The site on this bacterial YcfA family protein posed a problem of mixed chemistry. Hydrophobic side chains lay among arginines, a lysine and a glutamate, across helix, strands and loops, so an antibody Fv had to cover the greasy patches while accommodating the charges beside them.

Target sequence: MFLAKYVTLSVTEIPPVQRSGSMKVREVINRLETDGWYLARTKGSHRQFKHPDKTGTVTVSGKPNVDVPIGTLKNIWRQAQLEEE

Starting Fv: VH: QVQLKESGPGLVAPSQSLSITCTVSGFSLTSAAINWIRQPPGKGLEWLGMIHLSGVTFYNSALKSRLSITKDNSKSQVFLKMNSLQTDDTARYYCARIDLGKGPGGILDYWGQGTLVTVSA VL: DIQMTQTTSSLSASLGDRVTISCRASHDPEGFLNWYQQKPDGTLKLLIYYADDLESGVPSRFSGSGSGTDYSLTISNLEQEDVATYFCQQLEDGEITFGGGTKLEIK

Backbone model:
């Protein structure tokens, strides 16, 4: 049952590990936007995100339902100053 | 239950400013972006701008100089101001939500019913 | 300068027909393309997001398809309640752009 695993978590948190290192483009973007990143510019297939309180940009490419390769995902989290997932 | 409702002046004289309030319920403005869209009679939809949950704003580049979008998270209200109105600004004005839980890509999942604004001498 | 083109502005069909509404984007939305229905009273609702994902509560006779710059909305068994205007939409460079709309009528 999910409830026992969530007793120490806020109601908005979800357990971190449910898929073996794969996330879809739409999920990556959703995580960025939840942190306050917003889409600032699109160059071809590249979507550039900015944050009002963080420096730099984060770039995400691809269709919403495509898996993001693990190396690309690690770079995205590093640029976004977020935990690896 | 998610709801959005626009409240505006109905009739505005040319050269004056338009102020419309979008009052939301069933969700928090800290988890959603609110968009303004208008539709002139018999015509299509024209996006005016949005305010992101962070407070950052985006505007239709053709109208940017006349638009201001602000919000009050504690009152669950988003405000549209449009300056220098002309008769071709006559339209139904809608607010609509992009919910982060739904996902990215500008998905306008809930819309208000719209409020008619007529610009006439 | 992003444009969404729905070349058919008005379409008449019979009950039970299969109709297809087209949308062409000037810039590839990478599958981030949404469809909306506007009823005659002006109310708007989301039908399809991400080109082919059906919104909850929308009848399964609605479907979306497409890739690159070319997208379609299909209604496979037209009903009276489907009388509406249909808009495609994308978000690019922080701006939302709608197609010009396709008005569907029952003859």
């Amino acid at each position: 049952m999910f409830l026992a695993k969530y007793v120490t978590l806020s109601v908005t948190e979800i357990p971190p590990v449910q898929r073996s290192g794969s996330m879809k483009v739409r999920e990556v973007i959703n995580r960025l936007e939840t942190d306050g990143w917003y889409l600032a510019r699109t160059k071809g297939s590249h979507r550039q995100f900015k944050h009002p309180d963080k420096t730099g940009t984060v770039t995400v490419s691809g269709k919403p339902n495509v898996d993001v390769p693990i190396g690309t995902l690690k770079n995205i989290w590093r640029q976004a100053q977020l935990e690896e997932e | 239950q998610v709801q959005l409702k626009e409240s505006g002046p109905g009739l505005v004289a040319p050269s004056q400013s338009l102020s419309i309030t979008c009052t939301v319920s069933g969700f928090s403005l800290t988890s959603a972006a609110i968009n303004w869209i208008r539709q002139p009679p018999g015509k299509g939809l024209e996006w005016l701008g949005m305010i992101h949950l962070s407070g950052v704003t985006f505007y239709n580049s053709a109208l940017k100089s006349r638009l201001s979008i602000t919000k009050d998270n504690s009152k669950s209200q988003v405000f549209l101001k449009m300056n220098s109105l002309q008769t071709d600004d006559t339209a139904r004005y809608y607010c609509a939500r992009i919910d982060l839980g739904k996902g990215p890509g500008g998905i306008l999942d809930y819309w208000g019913q719209g409020t008619l604004v007529t610009v006439s001498a | 300068d992003i444009q969404m083109t729905q070349t058919t502005s008005s379409l008449s069909a019979s009950l039970g027909d299969r109709v297809t509404i087209s949308c062409r984007a000037s810039h590839d939305p990478e599958g981030f393309l949404n469809w909306y229905q506007q009823k005659p009273d002006g109310t708007l609702k989301l039908l399809i997001y991400y080109a082919d994902d059906l919104e909850s509560g929308v009848p399964s006779r609605f479907s979306g398809s497409g890739s690159g710059t070319d997208y379609s909305l299909t209604i496979s068994n037209l009903e009276q309640e489907d009388v509406a205007t249909y808009f495609c939409q994308q978000l690019e460079d922080g701006e939302i752009t709608f197609g010009g709309g396709t008005k569907l009528e029952i003859k």

Binder residues carry HC or LC for heavy or light chain, unprefixed residues belong to the target, and numbering runs sequentially along each chain. All structures and binding outcomes here were computed, and none was measured. Each variant was built on and compared with the reference, the best design up to that point.

## Variant 1: HC Leu100

HC Leu100, which rested against the target's Glu33, was changed to Glu. For this variant, the predicted strength of binding shrank. No reliable pose emerged, but repulsion between neighboring carboxylates was a plausible cause.

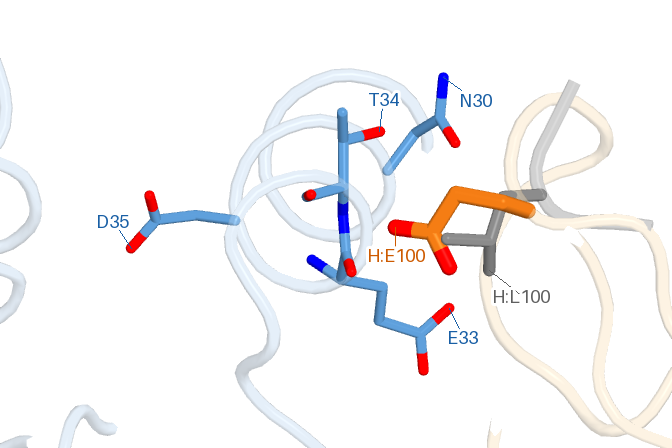
HC Leu100 to Glu overlaid on the earlier pose, with the old side chain gray, the new one orange, and target Asn30, Glu33 and Thr34 blue. Here and below, any dashes link polar atoms that lie close in one sampled model; the discussion ignores those that don't recur across predictions.

## Variant 2: LC Gly31

LC Gly31 to Ile added a side chain where the binder had only grazed Pro64. Our calculations indicated that this disfavored complex formation. The pose was uncertain, though a bulky hydrophobic group may have suited this loop poorly.

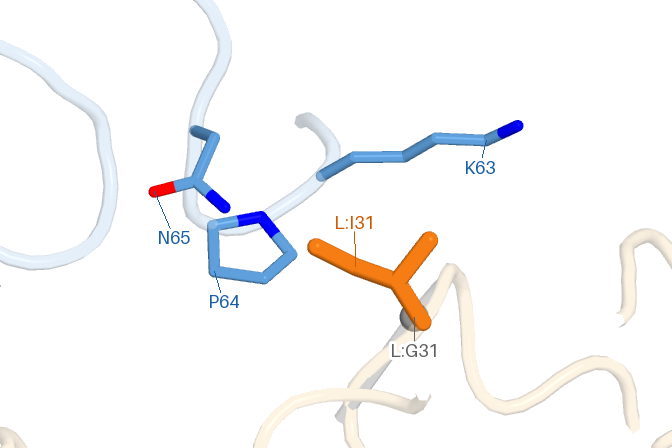
LC Gly31 to Ile on the earlier pose, beside Lys63, Pro64 and Asn65.

## Variant 3: LC Phe32

LC Phe32 lay against Arg47 and Pro64. When it came to His at this position, modelled binding got worse. There was no dependable pose to inspect; the smaller, more polar ring perhaps covered those residues less well.

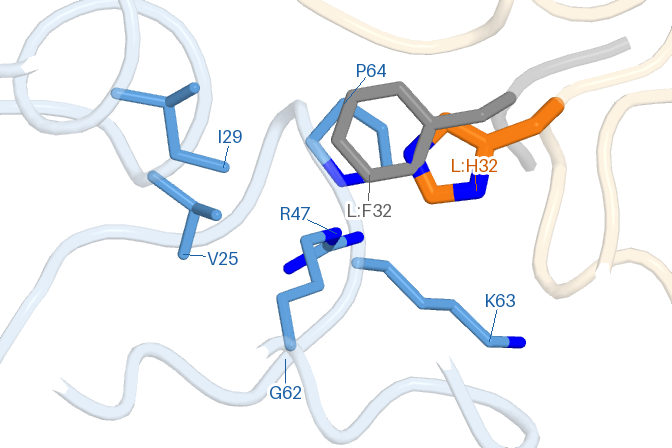
LC Phe32 to His among Ile29, Arg47 and Pro64.

## Variant 4: LC Gly31 and LC Glu92

LC Gly31 to Asp came with LC Glu92 to Tyr; the glycine had brushed Pro64, and the glutamate had leaned on Thr42. With both adopted, the target was predicted to be held more tightly, and this became the reference. LC Asp31 met Lys63 and Pro64, while LC Tyr92 stayed on Thr42. An acid near lysine and a ring over threonine both made chemical sense, but their contributions could not be separated.

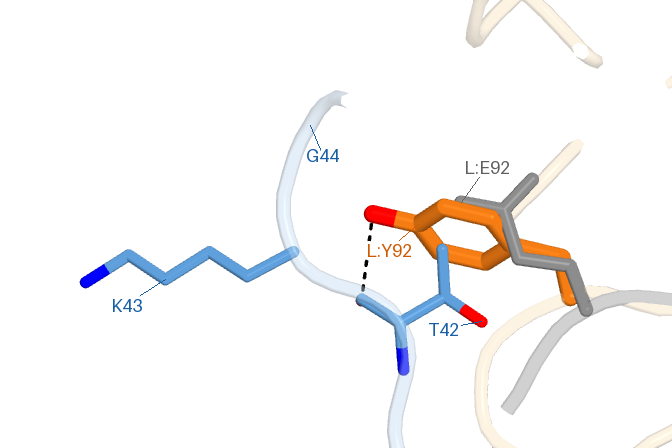
LC Glu92 to Tyr beside Thr42, Lys43 and Gly44.

## Variant 5: LC Glu30 and LC Leu91

LC Glu30 to Tyr was paired with LC Leu91 to Lys. The glutamate had contacted Ser45 and Lys63, and the leucine Leu39. The pair left computed binding about as it was and was not kept. LC Tyr30 additionally reached Gly44, while LC Lys91 put positive charge near Arg47, so a gain and a penalty may have cancelled.

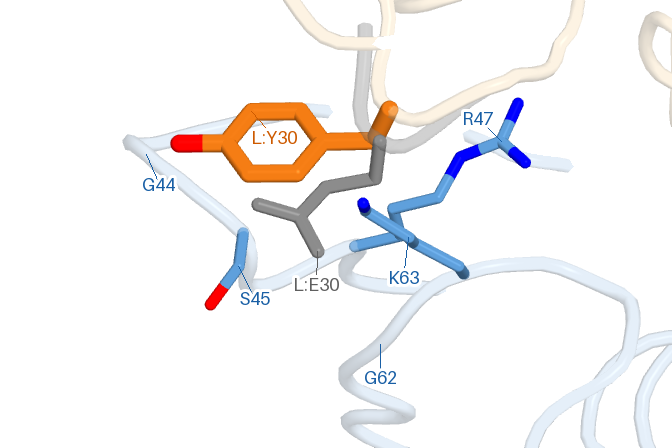
LC Glu30 to Tyr near Gly44, Ser45 and Lys63.

## Variant 6: LC Tyr92

LC Tyr92 to Asn removed the ring lying on Thr42. The predicted strength of binding persisted at about the same level, and the tyrosine stayed. In a shifted pose, LC Asn92 hydrogen-bonded to Arg47 and, through its backbone, to Thr42, while HC His52 left Tyr38. Polar contacts apparently made up for lost packing.

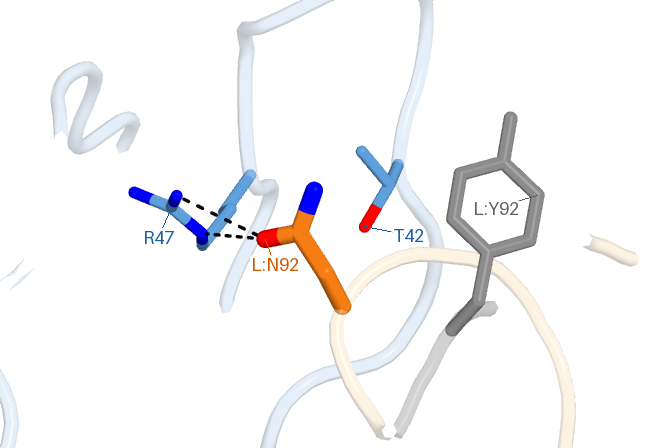
LC Tyr92 to Asn near Thr42 and Arg47, with the old binder overlaid on the new pose.

## Variant 7: LC Glu30

LC Glu30, still against Ser45 and Lys63, was changed to Phe. Our calculations indicated that this favored complex formation, and it was carried forward. The ring kept those contacts and added Gly44, as tyrosine had. An aromatic face probably covered this loop better than a flexible acid.

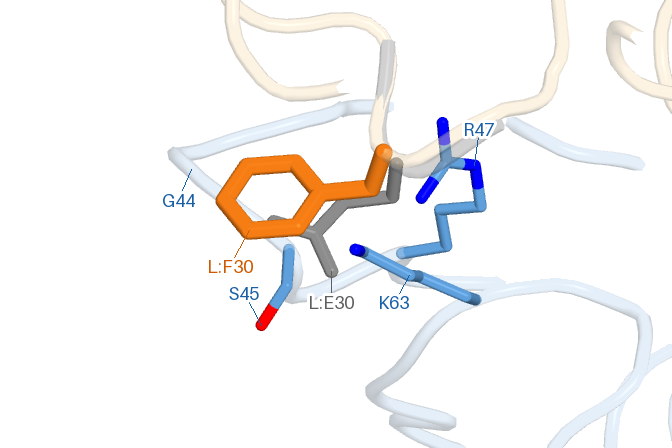
LC Glu30 to Phe in the new pose, beside Gly44, Ser45 and Lys63.

## Variant 8: LC Asp31

LC Asp31 to Tyr altered the side chain touching Lys63 and Pro64. Here, modelled binding got worse. Tyrosine touched the same residues, so the contacts alone gave no explanation, but a small acid may have complemented Lys63 better than a large neutral group.

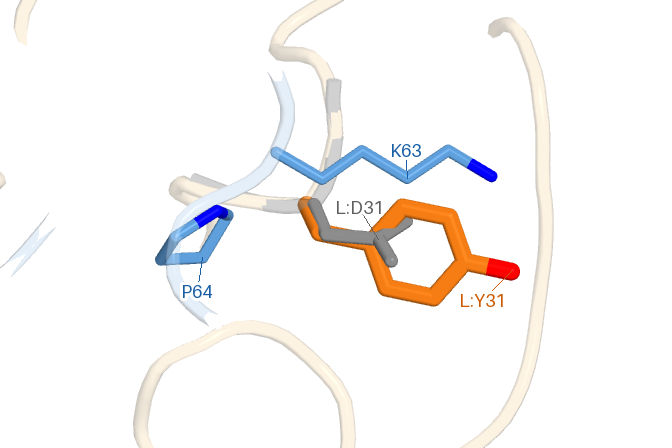
LC Asp31 to Tyr against Lys63 and Pro64.

## Variant 9: HC Asp99

HC Asp99 to Ile changed a residue with no lasting target contact. With this replacement, the target was expected to be held more tightly, and the variant became the reference. The isoleucine only skimmed Glu33, but backbone hydrogen bonds appeared from HC Gly101 and HC Gly103 to Glu33, and between HC Pro104 and Arg47. Meanwhile HC Pro104 left Arg26, LC Phe30 left Gly44, and LC Pro29 lost its backbone bond to Arg47. Removing a negative charge probably let the third HC binding loop settle around Glu33.

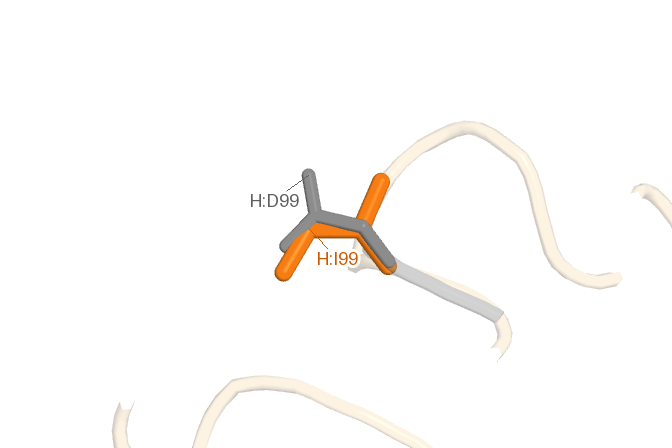
HC Asp99 to Ile in the new pose, with no target residue near enough to draw.

## Variant 10: LC Phe32 and LC Asp93

LC Phe32 to Asn accompanied LC Asp93 to Arg. The ring had by now contacted Ile29, Arg47, Lys63 and Pro64, and the aspartate Thr42. The predicted strength of binding shrank sharply, leaving no trustworthy pose. Lost aromatic packing, added positive charge near a basic surface, or both could have been responsible.

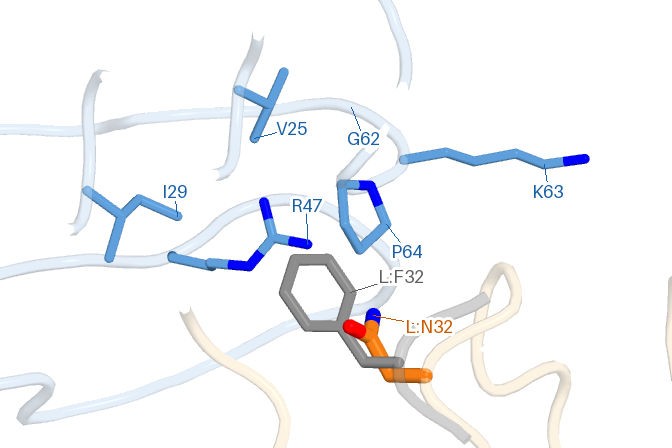
LC Phe32 to Asn among Ile29, Arg47, Lys63 and Pro64.

## Variant 11: HC His52 and LC Phe32

HC His52 to Phe changed a neighbor of Tyr38, while LC Phe32 to Leu removed the ring from Ile29, Arg47, Lys63 and Pro64. Our calculations indicated that the pair strongly disfavored complex formation. The binder could not be placed with confidence. Hydrophobicity alone may have been insufficient at LC position 32, although the HC replacement could also have done the damage.

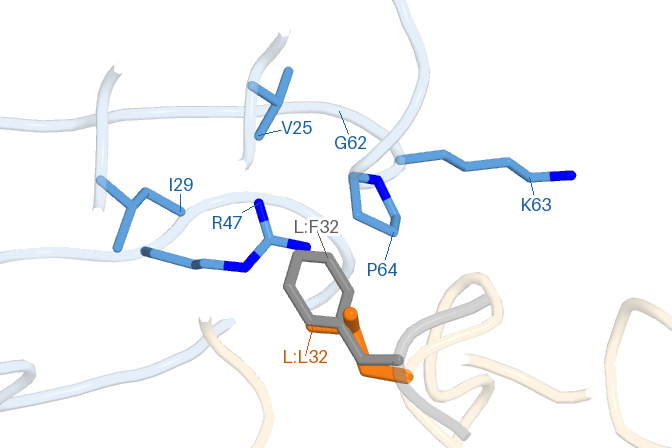
LC Phe32 to Leu near Ile29, Arg47 and Pro64.

## Variant 12: HC Phe58 and LC Phe32

HC Phe58 to Gly took a ring off Tyr38, and LC Phe32 to Val took another from the patch around Arg47 and Pro64. With these replacements, modelled binding got worse. HC Gly58 made no stable contact, and LC Val32 reached only Pro64. LC Phe30 regained Gly44, but LC Asp31 left Pro64, and the backbone bonds of HC Pro104 to Arg47 and LC Tyr92 to Thr42 disappeared. Either ring may have braced the wider interface.

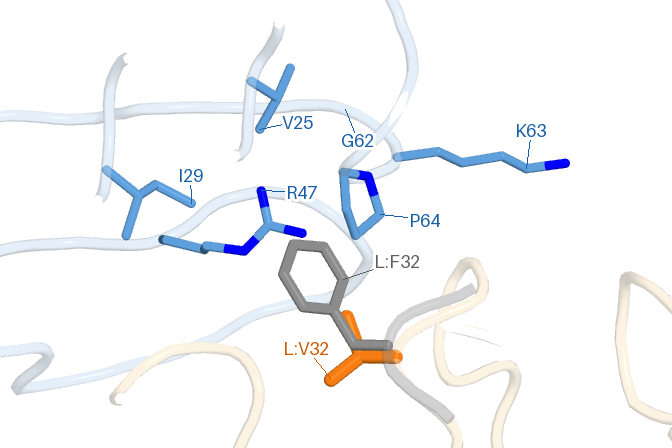
LC Phe32 to Val with Ile29, Arg47 and Pro64.

## Variant 13: HC Leu100 and LC Tyr50

HC Leu100 to Asn came with LC Tyr50 to Ser. The leucine had covered Glu33 and Thr34, and the tyrosine Arg26 and Pro64. With both adopted, the target was predicted to be held more weakly. HC Asn100 hydrogen-bonded to Thr34, and LC Ser50 retained only Pro64. The pose shifted, gaining LC contacts with Leu39, Thr42 and Gly44 but losing the HC backbone bonds to Glu33 and Arg47, which probably mattered more.

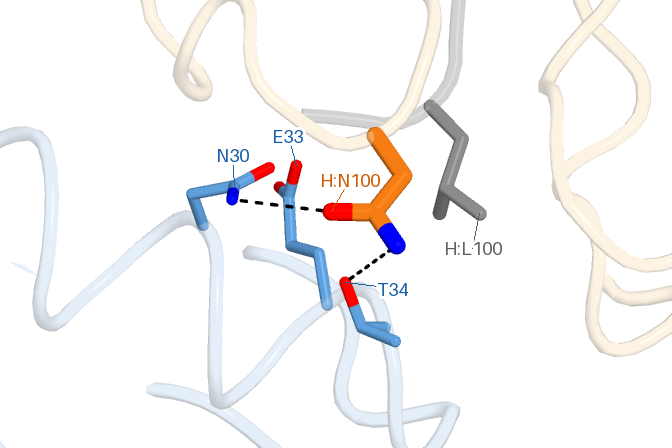
HC Leu100 to Asn beside Asn30, Glu33 and Thr34.

## Variant 14: HC Gly101

HC Gly101, whose backbone bonded to Glu33, was changed to Ile. What this did to computed binding was weaken it. The isoleucine found no steady partner, and the pose moved. HC Gly103 lost Glu33, and HC Pro104 traded Arg47 and Phe49 for Arg26, while LC Phe30 picked up Gly44. Glycine likely allowed a turn that a branched residue could not adopt.

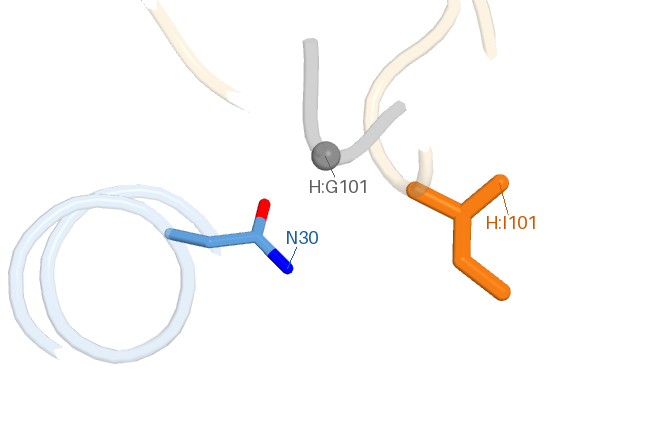
HC Gly101 to Ile in the new pose, near Asn30.

## Variant 15: LC Phe32 and LC Tyr49

LC Phe32 to Tyr added a hydroxyl to the ring on Ile29, Arg47, Lys63 and Pro64, while LC Tyr49 to Phe removed one from a framework residue without sustained target contact. The predicted strength of binding grew, and both were kept. LC Tyr32 held Ile29, Arg47 and Pro64 and hydrogen-bonded to the Gly62 backbone, though it and LC Phe30 left Lys63. LC Phe49 remained unengaged. The new bond was the likelier explanation, but neither replacement was tested alone.

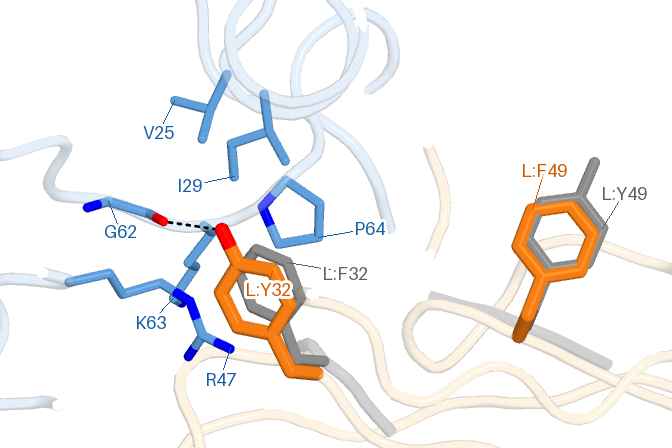
LC Phe32 to Tyr and LC Tyr49 to Phe, with Ile29, Arg47, Gly62 and Pro64.

## Variant 16: HC Leu100 and LC Leu91

HC Leu100 to Tyr was combined with LC Leu91 to Lys. The former leucine had rested on Glu33 and Thr34; the latter had touched Leu39 and made a backbone bond to Arg47. Our calculations indicated that this greatly disfavored complex formation. HC Tyr100 touched Glu33 and bonded through its backbone to Asn30, while LC Lys91 scarcely reached Leu39 and Arg47. Despite gains elsewhere, HC residues 101 to 103 lost their bonds to Glu33. A displaced loop and charge repulsion were both plausible causes.

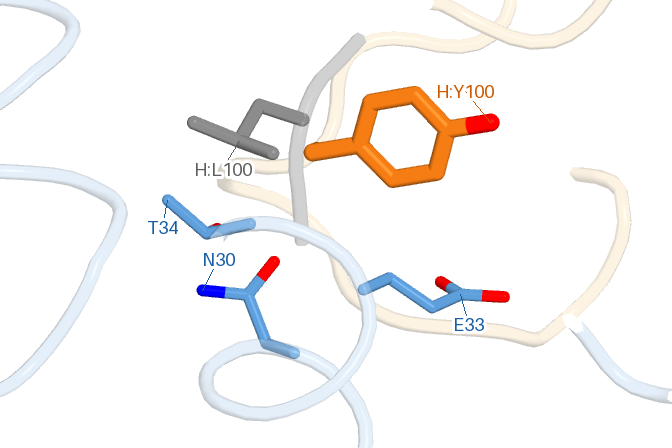
HC Leu100 to Tyr in the new pose, beside Asn30, Glu33 and Thr34.

## Variant 17: HC Lys102

HC Lys102 to Leu changed another residue whose backbone bonded to Glu33. Modelled binding stayed about where it was, and the lysine was retained. The leucine merely brushed Glu33, LC Leu91 lost its bond to Arg47, and LC Tyr32 gained Lys63. The lysine side chain thus seemed dispensable.

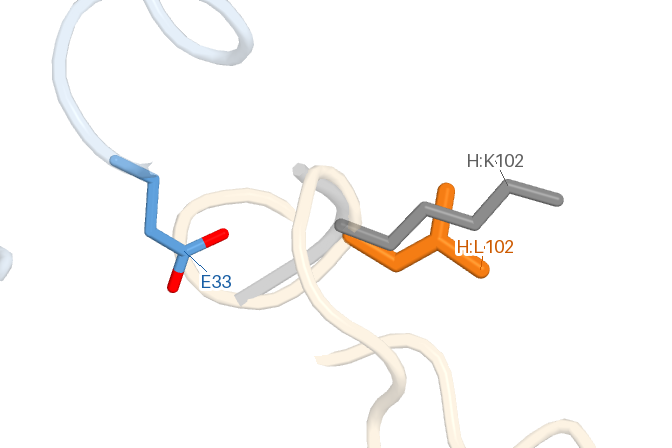
HC Lys102 to Leu beside Glu33.

## What the predictions favored

Variant 15 was the best overall, with a confidently modelled interface and far better predicted binding than the start. It carried HC Asp99 to Ile and, in LC, Glu30 to Phe, Gly31 to Asp, Phe32 to Tyr, Tyr49 to Phe and Glu92 to Tyr.

Final Fv: VH: QVQLKESGPGLVAPSQSLSITCTVSGFSLTSAAINWIRQPPGKGLEWLGMIHLSGVTFYNSALKSRLSITKDNSKSQVFLKMNSLQTDDTARYYCARIILGKGPGGILDYWGQGTLVTVSA VL: DIQMTQTTSSLSASLGDRVTISCRASHDPFDYLNWYQQKPDGTLKLLIFYADDLESGVPSRFSGSGSGTDYSLTISNLEQEDVATYFCQQLYDGEITFGGGTKLEIK

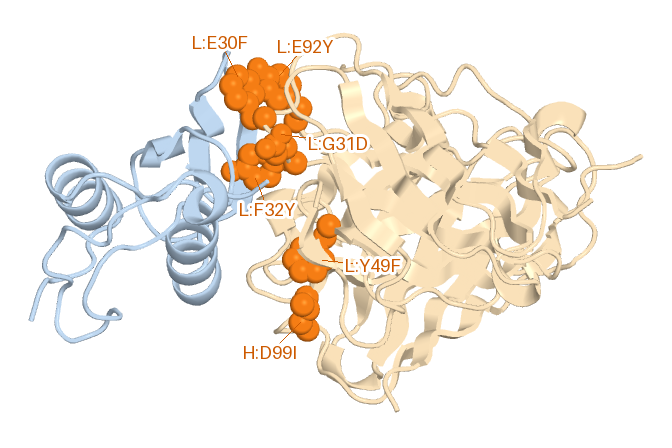
The final complex, with the target pale blue, the binder pale orange, and side chains that differ from the start as orange spheres.

The predictions favored an HC loop that offered its backbone to Glu33, with Ile rather than Asp at HC 99, Leu at HC 100 and Gly at HC 101. HC Pro104 covered Ile29, Leu39 and Phe49, while HC His52, HC Val56 and HC Phe58 gathered on Tyr38.

In LC, they favored a six-membered aromatic ring at position 32 against Arg47 and Pro64, probably best as Tyr reaching Gly62, with Phe at LC 30 over Ser45 and Asp at LC 31 beside Lys63. LC 92 accepted Tyr or Asn at Thr42, and LC Leu91 covered Leu39. LC Tyr50 and a salt bridge from LC Asp53, which was never varied, engaged Arg26.

The predictions argued against an acid at HC 99 or HC 100, a branched residue at HC 101 and bulky neutral groups at LC 31. Less certainly, since these came only in pairs, they discouraged positive charge at LC 91 or LC 93 and removal of the rings at HC 58 or LC 50.